# Side-chain changes in a nanobody against PqqD

A binder at this site on PqqD, the pyrroloquinoline quinone biosynthesis peptide chaperone of Rubrobacter, faces a mixed chemical problem. Hydrophobic side chains lie among acids, bases and exposed backbone, and covering the first risks stripping water from the others without supplying new partners. The binder is a nanobody (VHH). Its structures and all binding changes come from computation, not laboratory measurement.

Target sequence: MDVQVLSTSRPRLARQARTQWDPVREKRVLLSPEGVLILNETGARIIELCDGERTVGEIVERLRERYERVVEEEVCDFIARLAARRLVEVKDG

Starting nanobody: QVQLVESGGGLVQAGDSLTLSCAASGRTLNVNVIGWFRQHPGKEREFVASIFLDDGETYYADSVKGRFTISRDDVKNMVYLQMNSLKPEDTAVYYCAAADIIQDVTRPEEYDYWGQGTQVTVSS

Numbering is sequential along each chain, rather than by an antibody scheme. Every change is made in the binder and compared with the parent sequence, the best design so far, which only an improved variant replaces.

## Arg27Lys and Glu110Tyr

Predicted binding for this variant is far weaker than for the parent sequence. In CDR1, Arg27 lies against target Glu73 and Glu74 and forms a salt bridge with the former, while Glu110 in CDR3 only grazes target Arg85. The variant has no reliable pose, so the loss cannot be traced to either change.

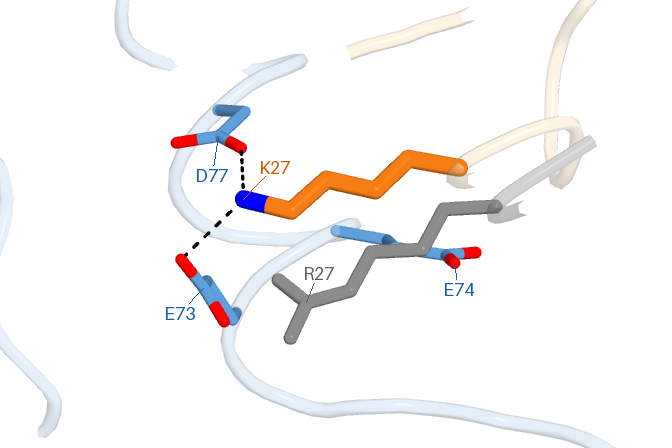
Arg27Lys near target Glu73, Glu74 and Asp77, with the old side chain gray, the new one orange and target residues blue. These views use one predicted model apiece and draw its polar contacts as dashes; the text follows the consensus of the predictions, so the two can differ.

## Arg27Gly and Asp112Thr

With these changes, the binder is predicted to grip about as well as before. Gly27 gives up the salt bridge but hydrogen-bonds through its backbone to target Glu74, and Thr112 rests on target Arg81. Arg27 thus appears dispensable, at least in this pairing. The parent sequence stays.

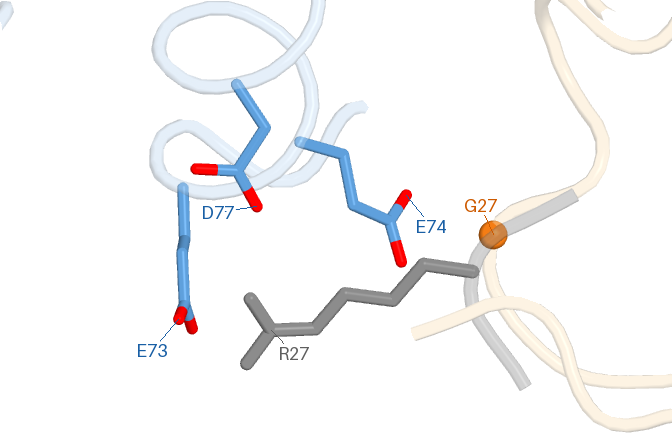
Arg27Gly near target Glu73, Glu74 and Asp77.

## Asn30Phe and Ile101Phe

Together these changes tighten modelled binding, and the variant becomes the parent sequence. Phe30 trades side-chain hydrogen bonds to target Thr42 and Gly43 for broader packing that reaches target Ile46 and Val75. In CDR3, Phe101 keeps isoleucine's contacts with target Leu37, Leu39, Phe78 and Leu82 and adds Arg81. Either ring could help by burying more nonpolar surface.

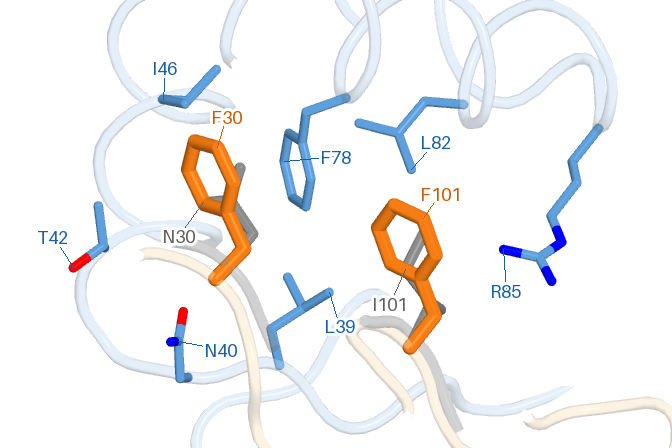
Asn30Phe and Ile101Phe among target Leu39, Thr42, Ile46, Phe78 and Leu82.

## Phe30Asn and Val31Leu

If this pair is applied, predicted binding goes up, and both changes are carried forward. The restored Asn30 packs less widely but regains its hydrogen bond to the backbone of target Gly43. Leu31, like valine, bonds to target Asn40 through its backbone, so its contacts reveal no advantage, and its share of the gain is unknown.

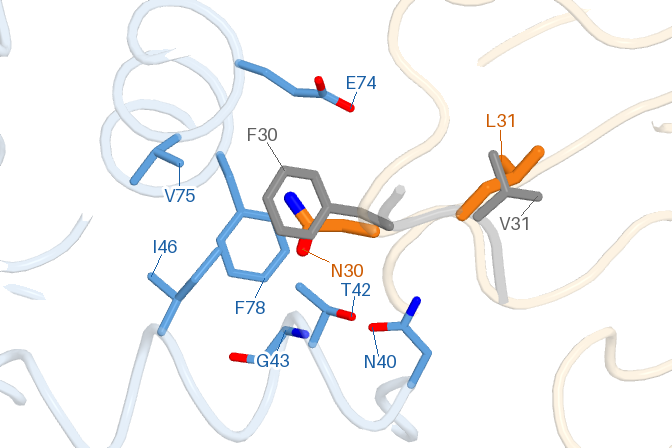
Phe30Asn and Val31Leu near target Asn40, Gly43 and Phe78.

## Phe52Tyr and Asp54Arg

Computed binding strength for this CDR2 variant is lower than for the parent sequence. Phe52 originally packs against target Lys27 and Ile38, and Asp54 hydrogen-bonds to the backbone of target Glu41. The variant docks differently, with Tyr52 on target Arg69 and Arg54 pairing with target Glu74 and Asp77. The charge reversal may draw the loop toward this acidic patch.

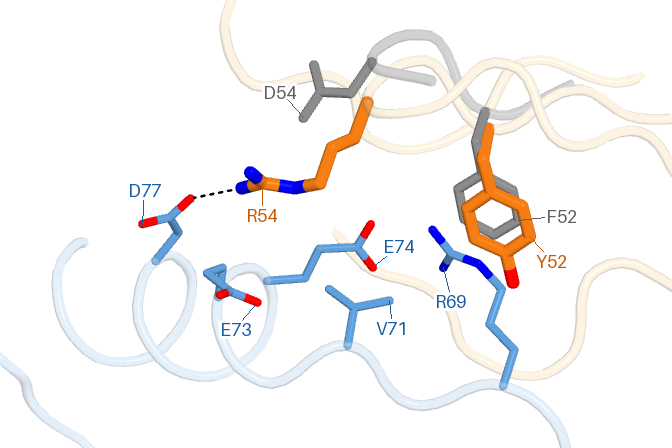
Asp54Arg and Phe52Tyr near target Arg69, Glu74 and Asp77, with the old binder laid onto the new pose.

## Gln103Tyr

With Gln103Tyr, the binder grips the target less well in the model. Glutamine packs on target Val36 and hydrogen-bonds to its backbone. Tyrosine spreads across target Glu34 to Leu37 but loses that bond, and binder Tyr113 loses its bond to target Arg81. Wider contact apparently does not compensate.

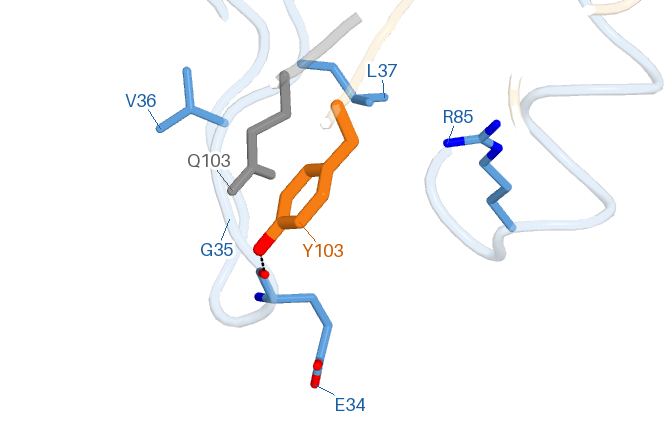
Gln103Tyr beside target Glu34, Gly35, Val36 and Leu37.

## Asp54Leu and Glu57Trp

Introduced into the parent sequence, these changes greatly loosen predicted binding, and no dependable pose emerges. Hydrophobic side chains can replace neither the bond from Asp54 to the backbone of target Glu41 nor the salt bridge from Glu57 to target Lys27. Either loss could be responsible.

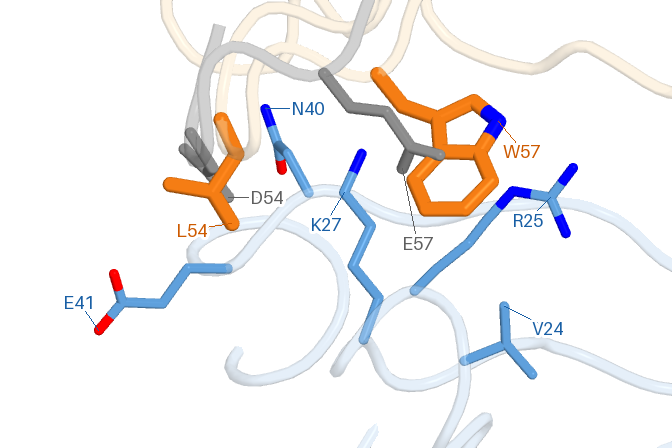
Asp54Leu and Glu57Trp near target Lys27, Asn40 and Glu41.

## Glu57Val

If Glu57Val is applied alone, binding is expected to fall sharply. The salt bridge to target Lys27 disappears, and the short, uncharged valine finds no lasting contact. This single change suggests that the lysine needs its acidic partner.

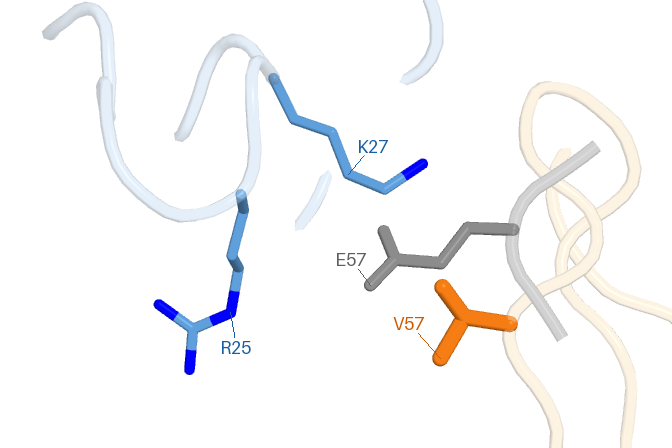
Glu57Val near target Arg25 and Lys27.

## Asn30Lys and Gln103His

Predicted binding for this variant is far below that of the parent sequence. Lys30 loses the hydrogen bond to target Gly43 and brings a positive charge close to target Arg81. His103 loses the bond to target Val36 and only brushes the strand. Repulsion and lost hydrogen bonds may both contribute.

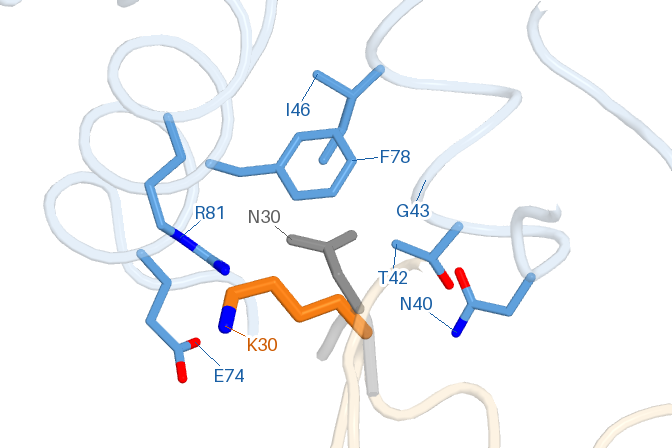
Asn30Lys near target Gly43, Glu74, Phe78 and Arg81.

## Leu29Asp

With Leu29Asp, the modelled grip is much weaker, and the pose is uncertain. Leucine packs against target Thr42, Val70 and Glu74 while its backbone bonds to target Asn40 and Glu74. A carboxylate here would probably be costly to bury and repelled by the glutamate.

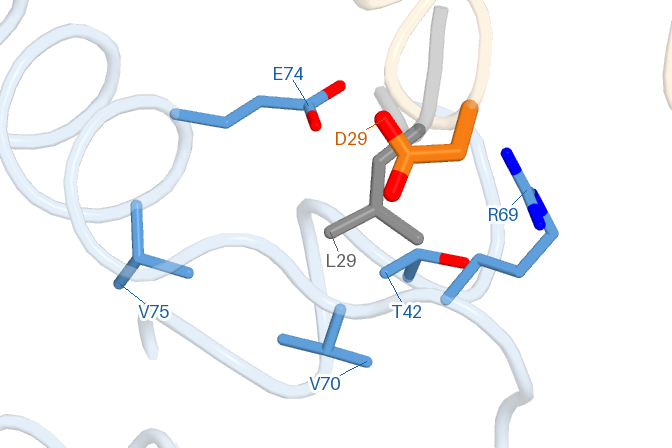
Leu29Asp near target Thr42, Val70 and Glu74, with the variant laid onto the earlier pose.

## Asn32Pro and Phe101Ile

These changes severely loosen predicted binding and leave no trustworthy pose. Proline cannot reproduce the hydrogen bond from Asn32 to the backbone of target Ile38, and it may distort CDR1. Isoleucine offers the hydrophobic patch less surface than Phe101. Since the starting design docks with Ile101, proline is the likelier cause, though it is not tested alone.

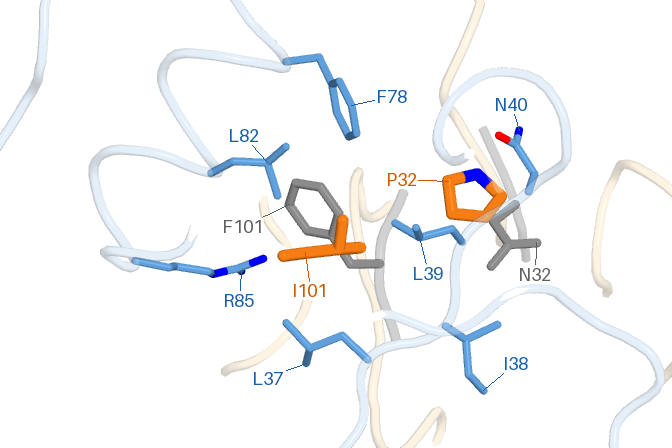
Phe101Ile and Asn32Pro near target Leu37, Ile38, Asn40 and Phe78.

## Asp55Ser and Gln103Val

If this pair is applied, computed binding drops steeply. Ser55 makes no persistent contact, and target Lys27 loses its salt bridges to both binder Asp55 and Glu57. Val103 touches target Leu37 but cannot make glutamine's bond to target Val36. The result fits a need for acids around the lysine, although the two effects are not separated.

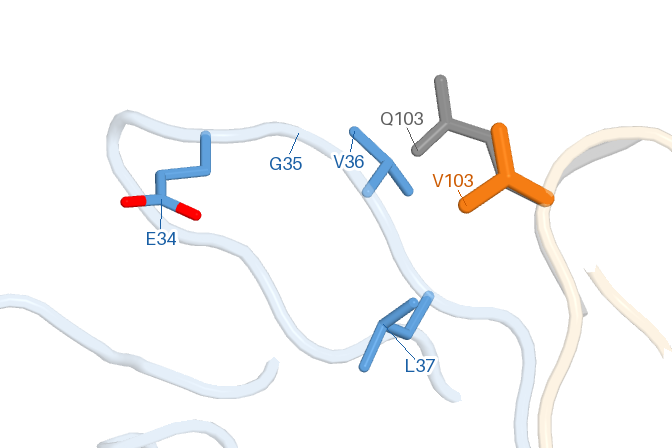
Gln103Val beside target Val36 and Leu37.

## Phe101Trp

Predicted binding strength for Phe101Trp is higher than for the parent sequence, and the change is retained. Tryptophan keeps the contacts with target Leu37, Phe78, Arg81, Leu82 and Arg85, while losing Leu39. No new partner explains the gain, but the larger ring may cover this hydrophobic patch and its flanking arginines more fully.

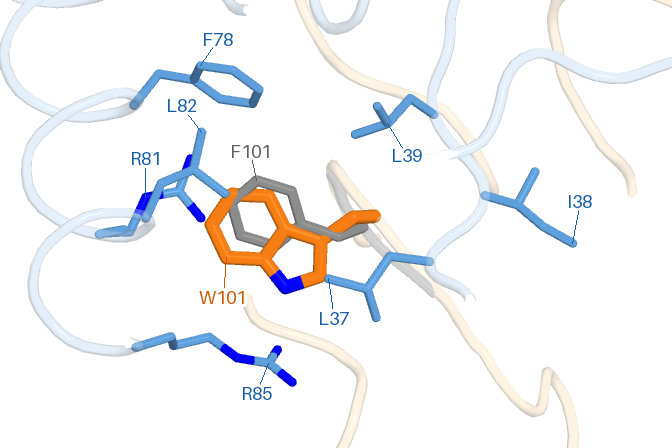
Phe101Trp among target Leu37, Phe78, Arg81, Leu82 and Arg85.

## Asn30Phe

With Asn30Phe alone, the binder is predicted to hold the target less firmly. The ring reaches target Ile46 and Val75 but sacrifices hydrogen bonds to target Thr42 and Gly43, and the backbones of binder Thr28 and Leu29 lose their bonds to target Glu74. Polar pairing seems worth more here than bulk, which suggests that the earlier Asn30Phe and Ile101Phe gain came from position 101.

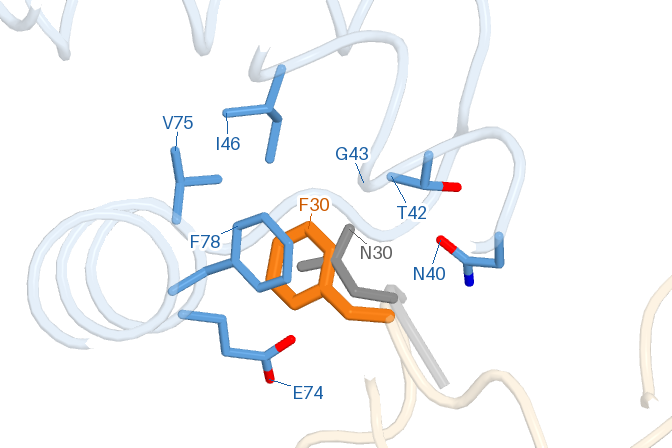
Asn30Phe near target Thr42, Gly43, Ile46 and Glu74.

## Asn30Phe and Trp101Phe

Introduced together, these changes loosen modelled binding. Phe30 again replaces hydrogen bonds with packing, and binder Thr28 loses its bond to target Glu74. Phe101 regains target Leu39, but the smaller ring does not restore the performance of the parent sequence.

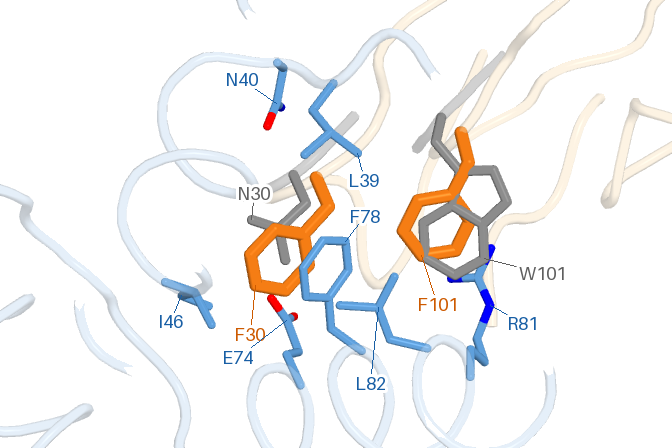
Trp101Phe and Asn30Phe near target Leu39, Ile46, Phe78 and Leu82.

## Gln103Phe

If Gln103Phe is applied, binding is expected to fall sharply. In this parent sequence glutamine simply packs on target Val36, as does phenylalanine, so the contacts do not explain the loss.

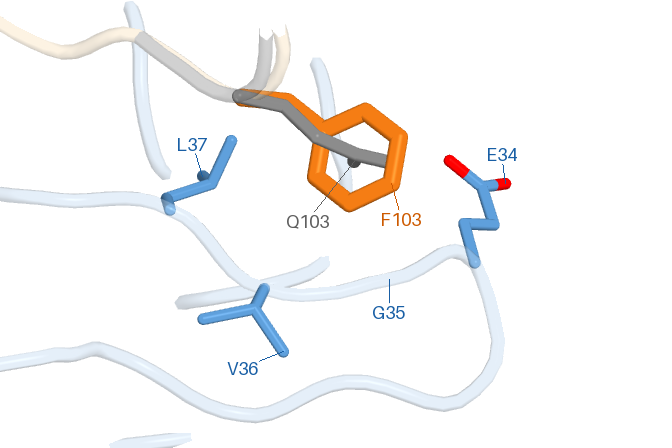
Gln103Phe beside target Val36 and Leu37.

## Leu31Gly and Asp54Lys

Computed binding for this variant is far weaker than for the parent sequence, with no convincing pose. Glycine may make the backbone that bonds to target Asn40 too flexible, while lysine removes the carboxylate that bonds to the backbone of target Glu41. Neither effect is isolated.

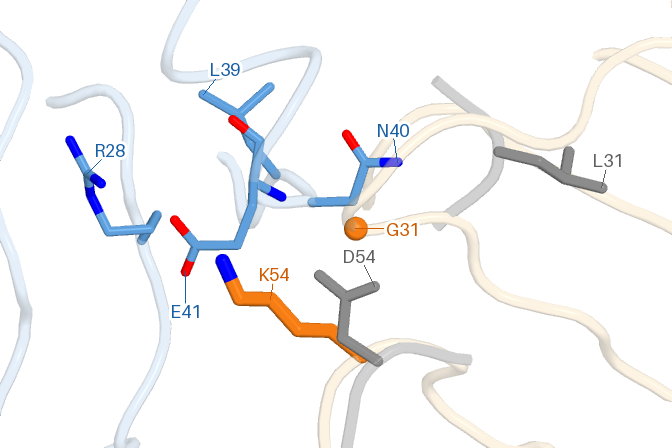
Asp54Lys and Leu31Gly near target Asn40 and Glu41, with the variant laid onto the earlier pose.

## The resulting design

The best design is the Phe101Trp variant, which differs from the start by Val31Leu and Ile101Trp. Its predicted binding is far better than the starting design's, although the modelled interface is only moderately certain.

Final nanobody: QVQLVESGGGLVQAGDSLTLSCAASGRTLNLNVIGWFRQHPGKEREFVASIFLDDGETYYADSVKGRFTISRDDVKNMVYLQMNSLKPEDTAVYYCAAADWIQDVTRPEEYDYWGQGTQVTVSS

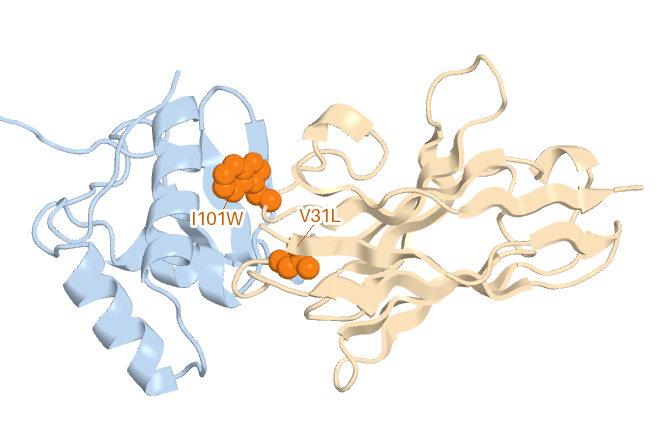
The final complex, with the target pale blue, the binder pale orange and side chains that differ from the start as orange spheres.

## What the target asks of a binder

The predictions favor a large aromatic at binder position 101, with tryptophan the best tried, against target Leu37, Phe78, Leu82 and the neighbouring arginines. In CDR1 they favor hydrophobic Leu29 beside a hydrogen-bonding network: the loop backbone meets target Asn40 and Glu74, Asn30 meets target Thr42 and Gly43, and Asn32 meets target Ile38. Leu31 accompanies an improvement without being isolated, and Arg27 appears replaceable.

In CDR2 the predictions favor acids, most clearly Glu57, which shares target Lys27 with Asp55. The evidence for Asp54 and Asp55 comes only from paired changes. At binder position 103, glutamine outperforms every replacement tried.

The models argue against an acid at binder position 29, a ring or positive charge at 30, aromatics at 103 and removal of the CDR2 carboxylates, and less directly against proline at 32. Added bulk is favored on the target's hydrophobic patch, while the polar contacts around it are best preserved.